The target was the chaperone NapD from Marinobacter.

Target sequence: MSDTSSEELHIASFIVHCWPDHLDAIKAQIDQTEGLETGAESPEGKLVVIAEGPHQQRLLETVELLESQPGVLECILVYHELMSAAEAGHEMIDLKQTQ

Starting minibinder sequence: SIDLRKLRALLQAMFTVGERGEDVDFPSDRFFDRYLKDVDEEDREELRRLFREFRRRLKDGSEEGKEQAEDILEEMDRIIDKLES

Here is the predicted structure of the unmutated complex.
């Protein structure tokens, strides 16, 4: 049961600050990237990005990808939580299933 | 569920943006609902109501609005925790 460290899911949110006229291109890049989605945006150049991935390194690669995009000024991790692959579904349990 | 965990991640980021005094177009009710597709109608309506108030208080931008938004965030978080338990 506790041997699931290689089968885990990371859920995170980021704030991306960018020049406004790059916003659409950055959103398009996010749409092309598996595990990413836009949760909120500002025409002044803010995006809230929601990420899921199988390990922490994938989230770090996401930050590097976003920061490398033309017009991105910063990418800040705001929230990060870890769940086992078993927890990823609403029926799956990490030890607290109520039946 | 993954969707409820993503919802929590979204709400935390929205609050952080609002706390910094930064303006964003927060998602609509329909967008919010995609995270709630497996949630009971009563809980979905309550979370939707709270989300609207959360969004409104954050857009207000006053210190009172931010304080109220924090209280609403805590209530939504408690409901999400209940649904995850």
């Amino acid at each position: 049961m506790s041997d699931t460290s290689s089968e885990e899911l990371h859920i995170a949110s980021f704030i991306v600050h960018c020049w406004p006229d790059h916003l659409d291109a950055i959103k398009a890049q996010i749409d092309q990237t598996e595990g990413l989605e836009t949760g909120a945006e500002s025409p002044e150049g803010k995006l809230v990005v929601i990420a899921e991935g199988p390990h922490q390194q994938r989230l770090l690669e996401t930050v590097e990808l976003l920061e490398s995009q033309p017009g991105v000024l910063e990418c800040i991790l705001v929230y990060h939580e870890l769940m086992s692959a078993a927890e990823a579904g609403h029926e799956m349990i990490d030890l607290k299933q109520t039946q | 569920s993954i969707d409820l965990r993503k919802l929590r991640a979204l709400l935390q980021a929205m609050f952080t943006v609002g706390e910094r005094g930064e303006d964003v177009d927060f998602p609509s009710d329909r967008f919010f609902d995609r995270y709630l597709k497996d949630v009971d109608e009563e809980d979905r309506e309550e979370l939707r109501r709270l989300f609207r108030e959360f969004r409104r208080r954050l857009k207000d931008g006053s210190e009172e609005g931010k304080e109220q938004a924090e209280d609403i965030l805590e209530e939504m978080d408690r409901i999400i925790d209940k649904l995850e338990s």

All structures and binding outcomes below are predictions, not experimental measurements.

The first variant, E22K+V24I, altered a binder loop in which E22 touched target K46, and V24 touched target E41 and S42. Predicted binding was weaker than for the starting design, which remained the baseline. I24 kept both contacts, but K22 had no steady partner, perhaps because target K46 repelled it.

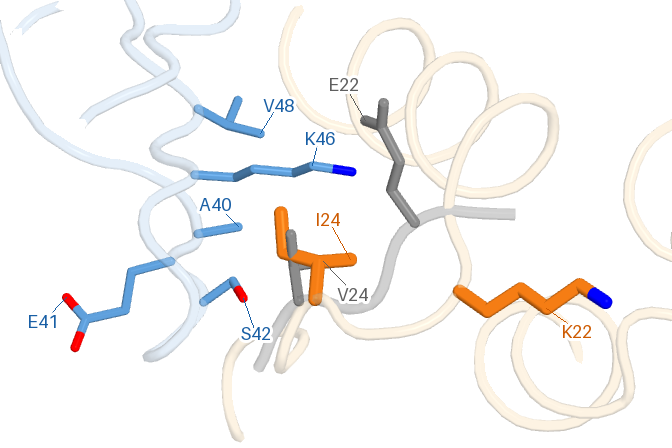
E22K+V24I near target E41, S42 and K46, with old side chains gray, new ones orange and target residues blue. Throughout, dashed lines are the polar contacts of just the one model drawn; the text counts only contacts that most of the models share.

S1M+I2V changed the binder's N-terminus, where S1 grazed target M83 and I2 rested on target L9. It came out behind in the prediction. M1 found no lasting contact, and the shorter V2 may have covered target L9 less well.

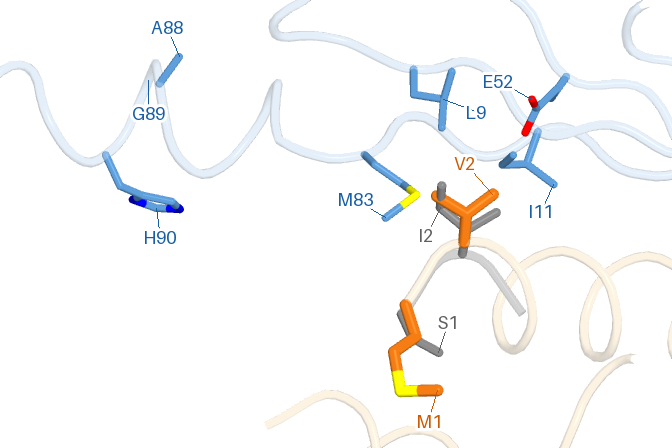
S1M+I2V near target L9, I11 and M83.

V17L+D23A replaced a valine lying against target I15 and an aspartate that sat near target E44 and hydrogen-bonded through its backbone to target S42. Predicted binding was essentially unchanged, and the baseline stayed. L17 still met target I15, while A23 lost the hydrogen bond, a cost possibly offset by reduced charge repulsion.

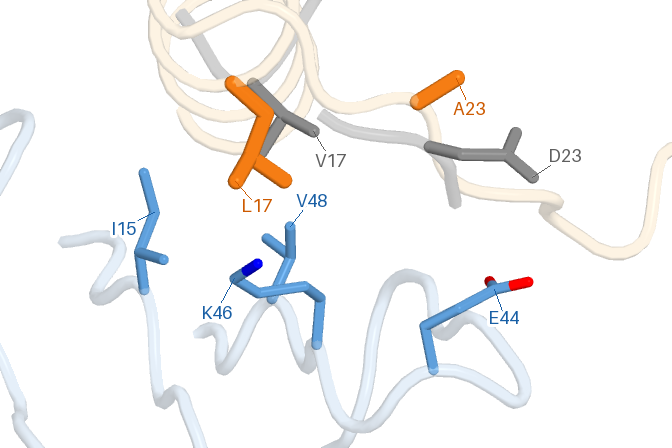
V17L+D23A near target I15, E44 and K46.

V17L+F26V paired the same change beside target I15 with replacement of a loop phenylalanine that had no steady target contact. This variant was expected to be a stronger binder and became the baseline. V26 brushed target G39 and A40, and binder L10 reached target V48, although binder D23 lost its hydrogen bond. The smaller valine may have let the loop settle better.

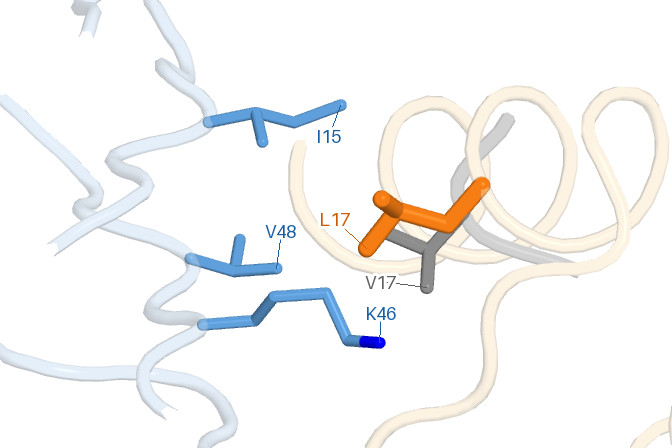
V17L near target I15, K46 and V48.

In K6L+A13V, the original lysine formed salt bridges with target E37 and E52 and lay along target I11 and I50, while the alanine touched target V48. Predicted binding was far weaker. L6 kept the hydrophobic contacts but lost both bridges, and V13 additionally met target S13 and V78. Lost charge pairing, crowding or both could have been responsible.

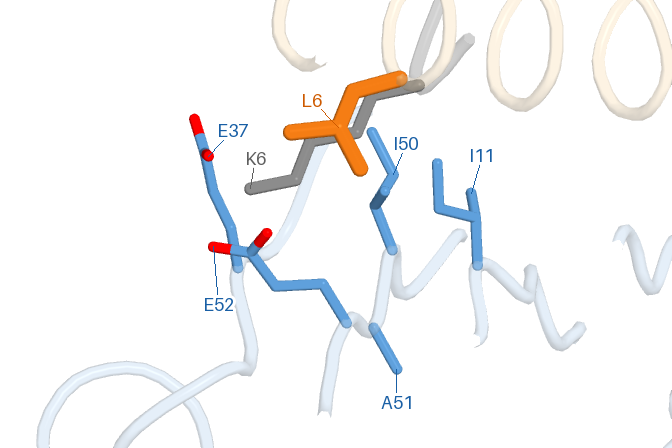
K6L near target I11, E37, I50 and E52.

A13F+D38Y replaced the alanine on target V48 and a loop aspartate that skimmed target L95. It came out far behind in the prediction. No reliable bound arrangement emerged, so contacts could not be read, but a phenyl ring may not have fitted beneath the binder's first helix.

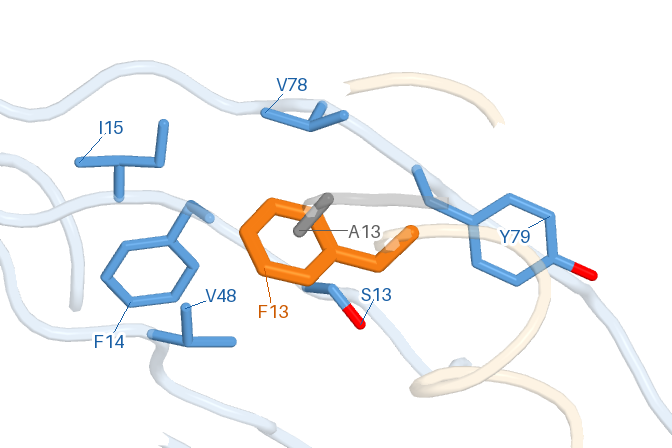
A13F near target S13, I15, V48 and V78.

K6R+Y35H changed two partners of target E37, the salt-bridging lysine and a hydrogen-bonding tyrosine in the second helix. The pair was predicted to destabilize the complex. H35 kept the hydrogen bond and R6 kept both bridges, but R6 no longer lay against target I11, suggesting that shape mattered as well as charge.

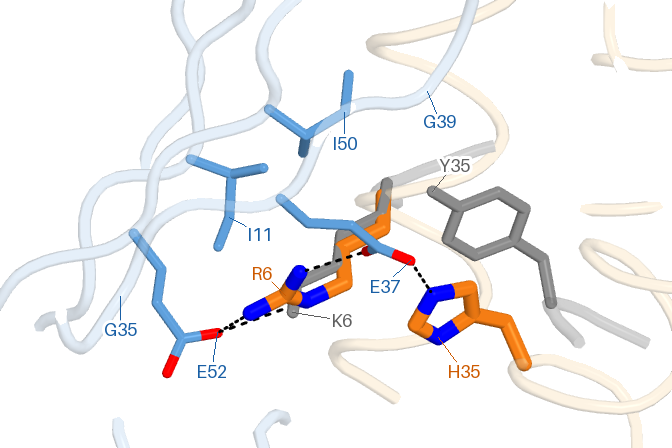
K6R+Y35H near target I11, E37, I50 and E52.

V26F+R55K restored phenylalanine where valine brushed target G39 and A40, and changed a third-helix arginine with no steady target contact. A weaker binder was expected. Neither new residue engaged the target, and binder L10 lost target V48. This supported a benefit from V26, although that change was never tested alone.

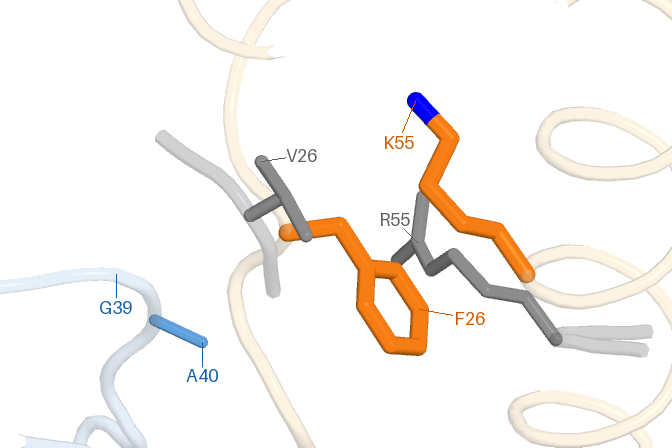
V26F+R55K, shown with target G39 and A40.

R20S+R34K replaced one arginine that grazed target E74 and I76 and another that formed a salt bridge with target E37. The prediction put it level with the baseline, which was retained. S20 had no steady partner and K34 preserved the bridge, suggesting that neither position required arginine.

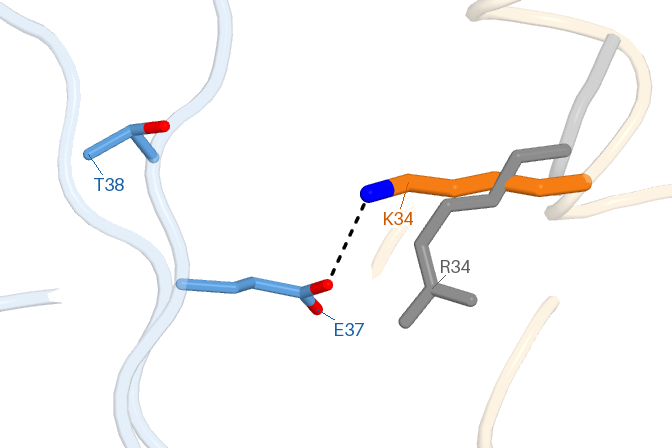
R34K near target E37 and T38.

A9Y+L10Y altered the middle of the first helix. A9 touched target Y79 and hydrogen-bonded through its backbone to target S13, while L10 rested on target G39, V48 and I50. Predicted binding was much weaker. The binder could not be placed reliably, plausibly because two aromatic rings overfilled this closely packed face.

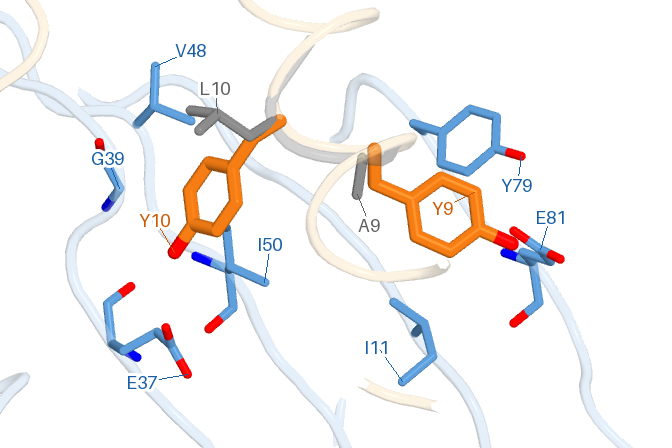
A9Y+L10Y laid onto the earlier design's pose, near target V48, I50 and Y79.

V24A+E84L changed the loop valine resting on target A40 and E41 and a fourth-helix glutamate without a steady target partner. It came out ahead in the prediction and became the baseline. A24 kept the same neighbors and L84 stayed off the target, so the contacts did not explain the gain.

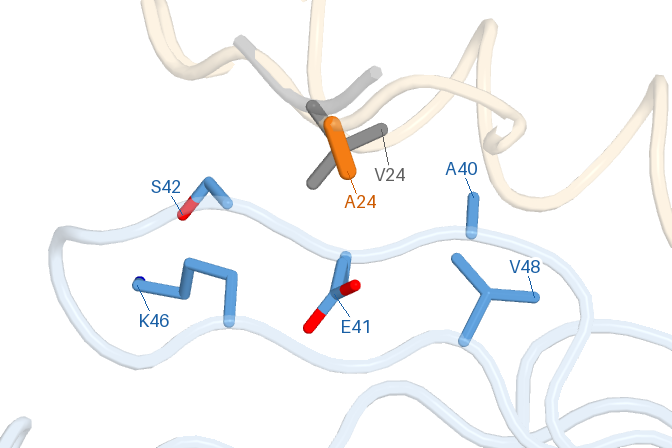
V24A near target A40, E41 and S42.

S28A+F31G replaced a loop serine lacking steady target contact and a second-helix phenylalanine lying on target G39. Predicted binding held steady, and the changes were not kept. G31 lost that contact, but binder I2 reached target I11 and E52, and binder R34 hydrogen-bonded to the backbone of target T38, possibly compensating.

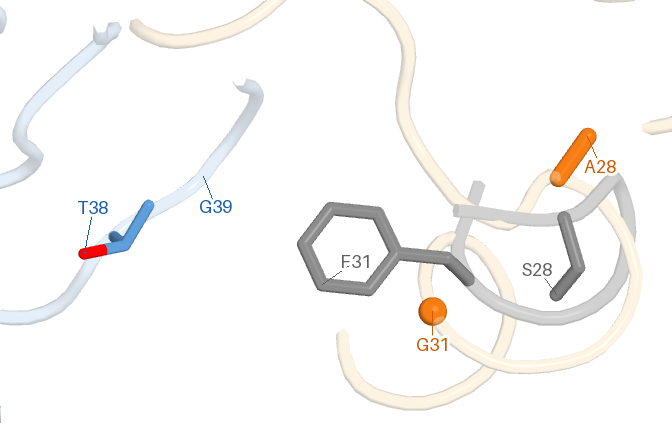
S28A+F31G near target T38 and G39.

K6E+A13M changed the lysine bridging target E37 and E52 and the alanine against target V48. It was predicted to destabilize the complex severely. No dependable binding arrangement was found. Glutamate would probably be repelled by the two target acids, and methionine may have been too large.

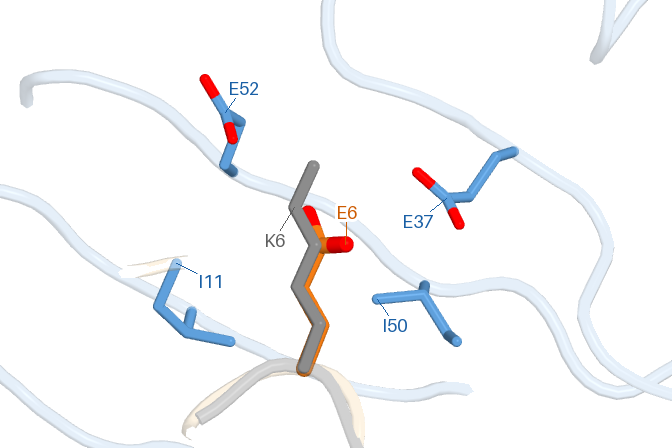
K6E laid onto the earlier design's pose, near target E37, I50 and E52.

In Q12H+F15L, the original glutamine lay against target Y79, whereas the phenylalanine had no regular target partner. The variant was expected to bind about as well as the baseline and was not adopted. H12 still met target Y79 and L15 remained off the interface, which probably explained the tolerance.

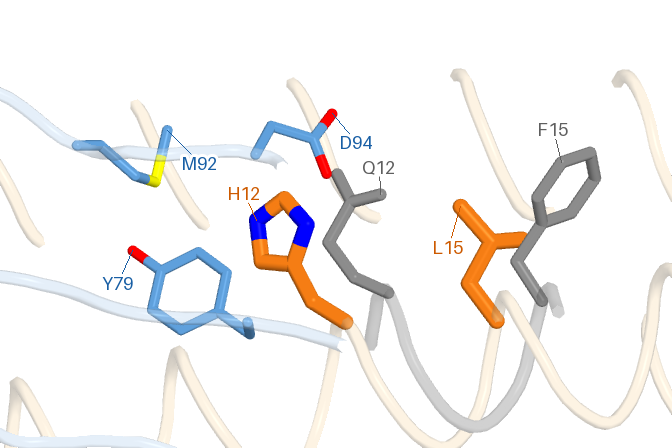
Q12H+F15L near target Y79, M92 and D94.

A24K+Y35R replaced the alanine on target A40 and E41 and the tyrosine that hydrogen-bonded to target E37 and touched target I50. Predicted binding was weaker. R35 formed a salt bridge with target E37 but left I50, and K24 only skimmed target S42 and E44. Binder D25 also lost its backbone hydrogen bond to target E41, suggesting a displaced loop.

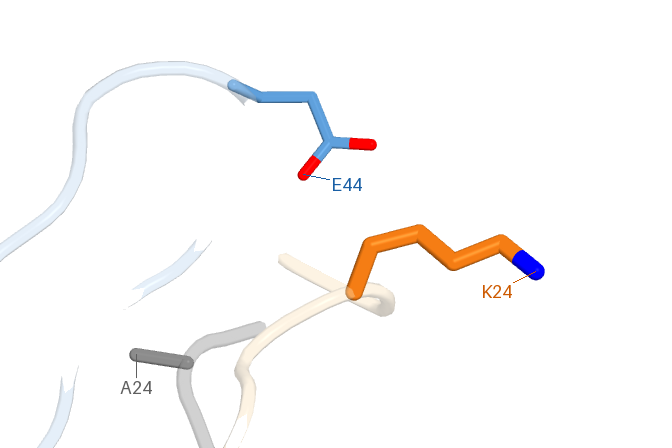
A24K near target E44, with the old binder laid onto the new pose.

A9I+A24S changed two alanines, one beside target S13 and Y79 and the other on target A40 and E41. The result was expected to be a much weaker binder. I9 additionally touched target I11, A12, I50 and E81, but binder R5 and R8 lost packing contacts and S24 only grazed the target. Bulk at position 9 may have wedged the helix out of place.

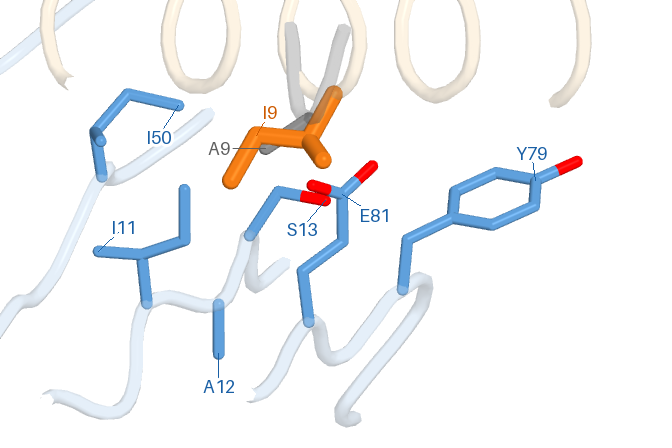
A9I near target I11, S13, I50, Y79 and E81.

I2Q+R5I replaced an isoleucine on target L9 and M83 and an arginine that lay along target I11, E81 and M83 and formed salt bridges with target E81 and E87. Predicted binding was similar, and the baseline stood. Both new residues kept the packing contacts, suggesting that the lost bridges at position 5 were dispensable.

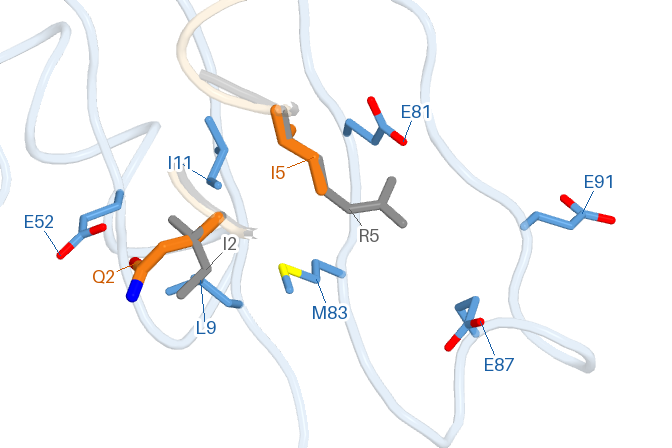
I2Q+R5I near target L9, I11, E81, M83 and E87.

A13E+D25E changed the alanine on target V48 and the aspartate whose backbone paired with that of target E41. It fell far behind in the prediction. E25 preserved the pairing, while E13 hydrogen-bonded to target S13 and the backbone of target F14 and I15. Burying a charge among target I15, V48 and V78 probably cost more than those bonds returned.

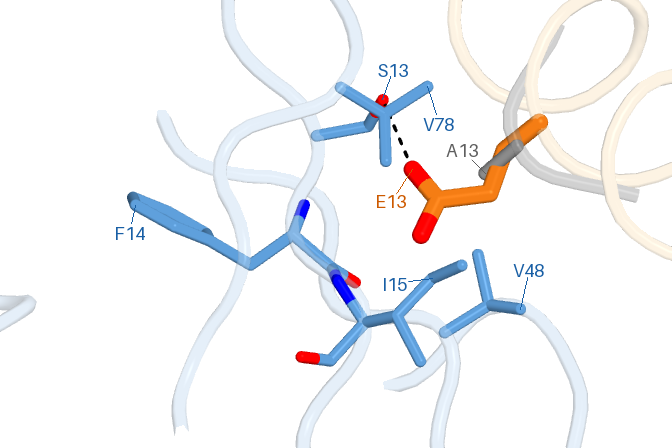
A13E near target S13, F14, I15, V48 and V78.

T16E+D23A replaced a threonine on target I15 and an aspartate in light contact with target S42. It came out even in the prediction and was not carried forward. A23 still grazed target S42, and E16 lay against target I15 and V78, perhaps with its charged tip exposed to water.

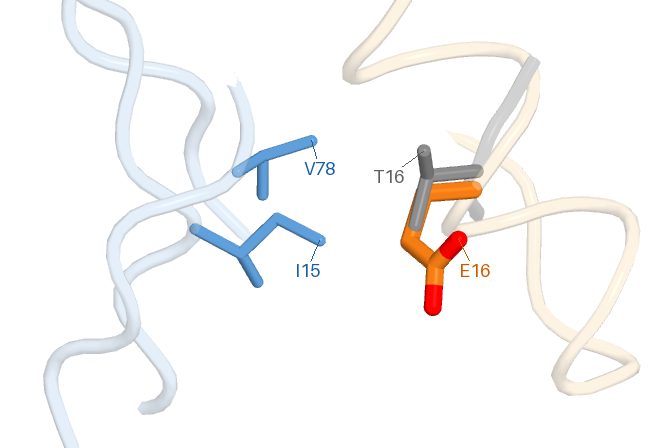
T16E near target I15 and V78.

The best design carried V17L+V24A+F26V+E84L and was expected to be a far stronger binder than the starting design, with a confidently modelled interface.

Final sequence: SIDLRKLRALLQAMFTLGERGEDADVPSDRFFDRYLKDVDEEDREELRRLFREFRRRLKDGSEEGKEQAEDILEEMDRIIDKLLS

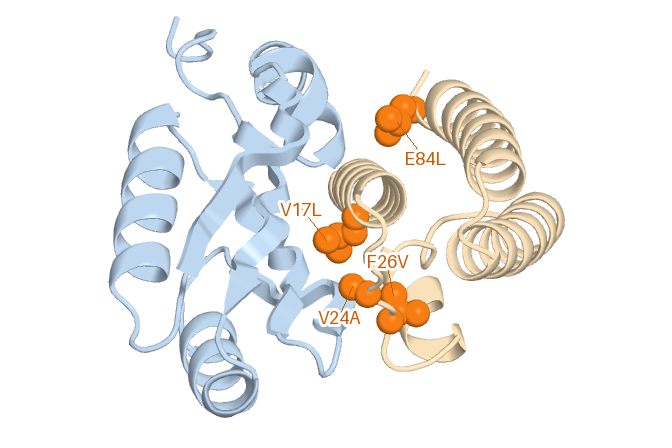
The final complex, with the target pale blue, the binder pale orange and side chains that differ from the start as orange spheres.

Overall, the predictions favored a helix seated closely on target I11, I15, V48, I50 and Y79. On the binder, this meant alanine at positions 9 and 13, leucine at 10 and 17, and lysine at 6 to pair with target E37 and E52. Alongside the helix, they favored a loop with compact A24 and V26 and a backbone hydrogen bond from D25 to target E41, together with Y35 against target E37 and I50. Binder positions 5, 12, 16, 20, 23, 31 and 34 tolerated the changes tried. Because changes came in pairs, individual effects remained inferences, but the predictions argued against removing the positive charge at 6, enlarging 9, 10 or 13, and placing lysine at 22 or 24.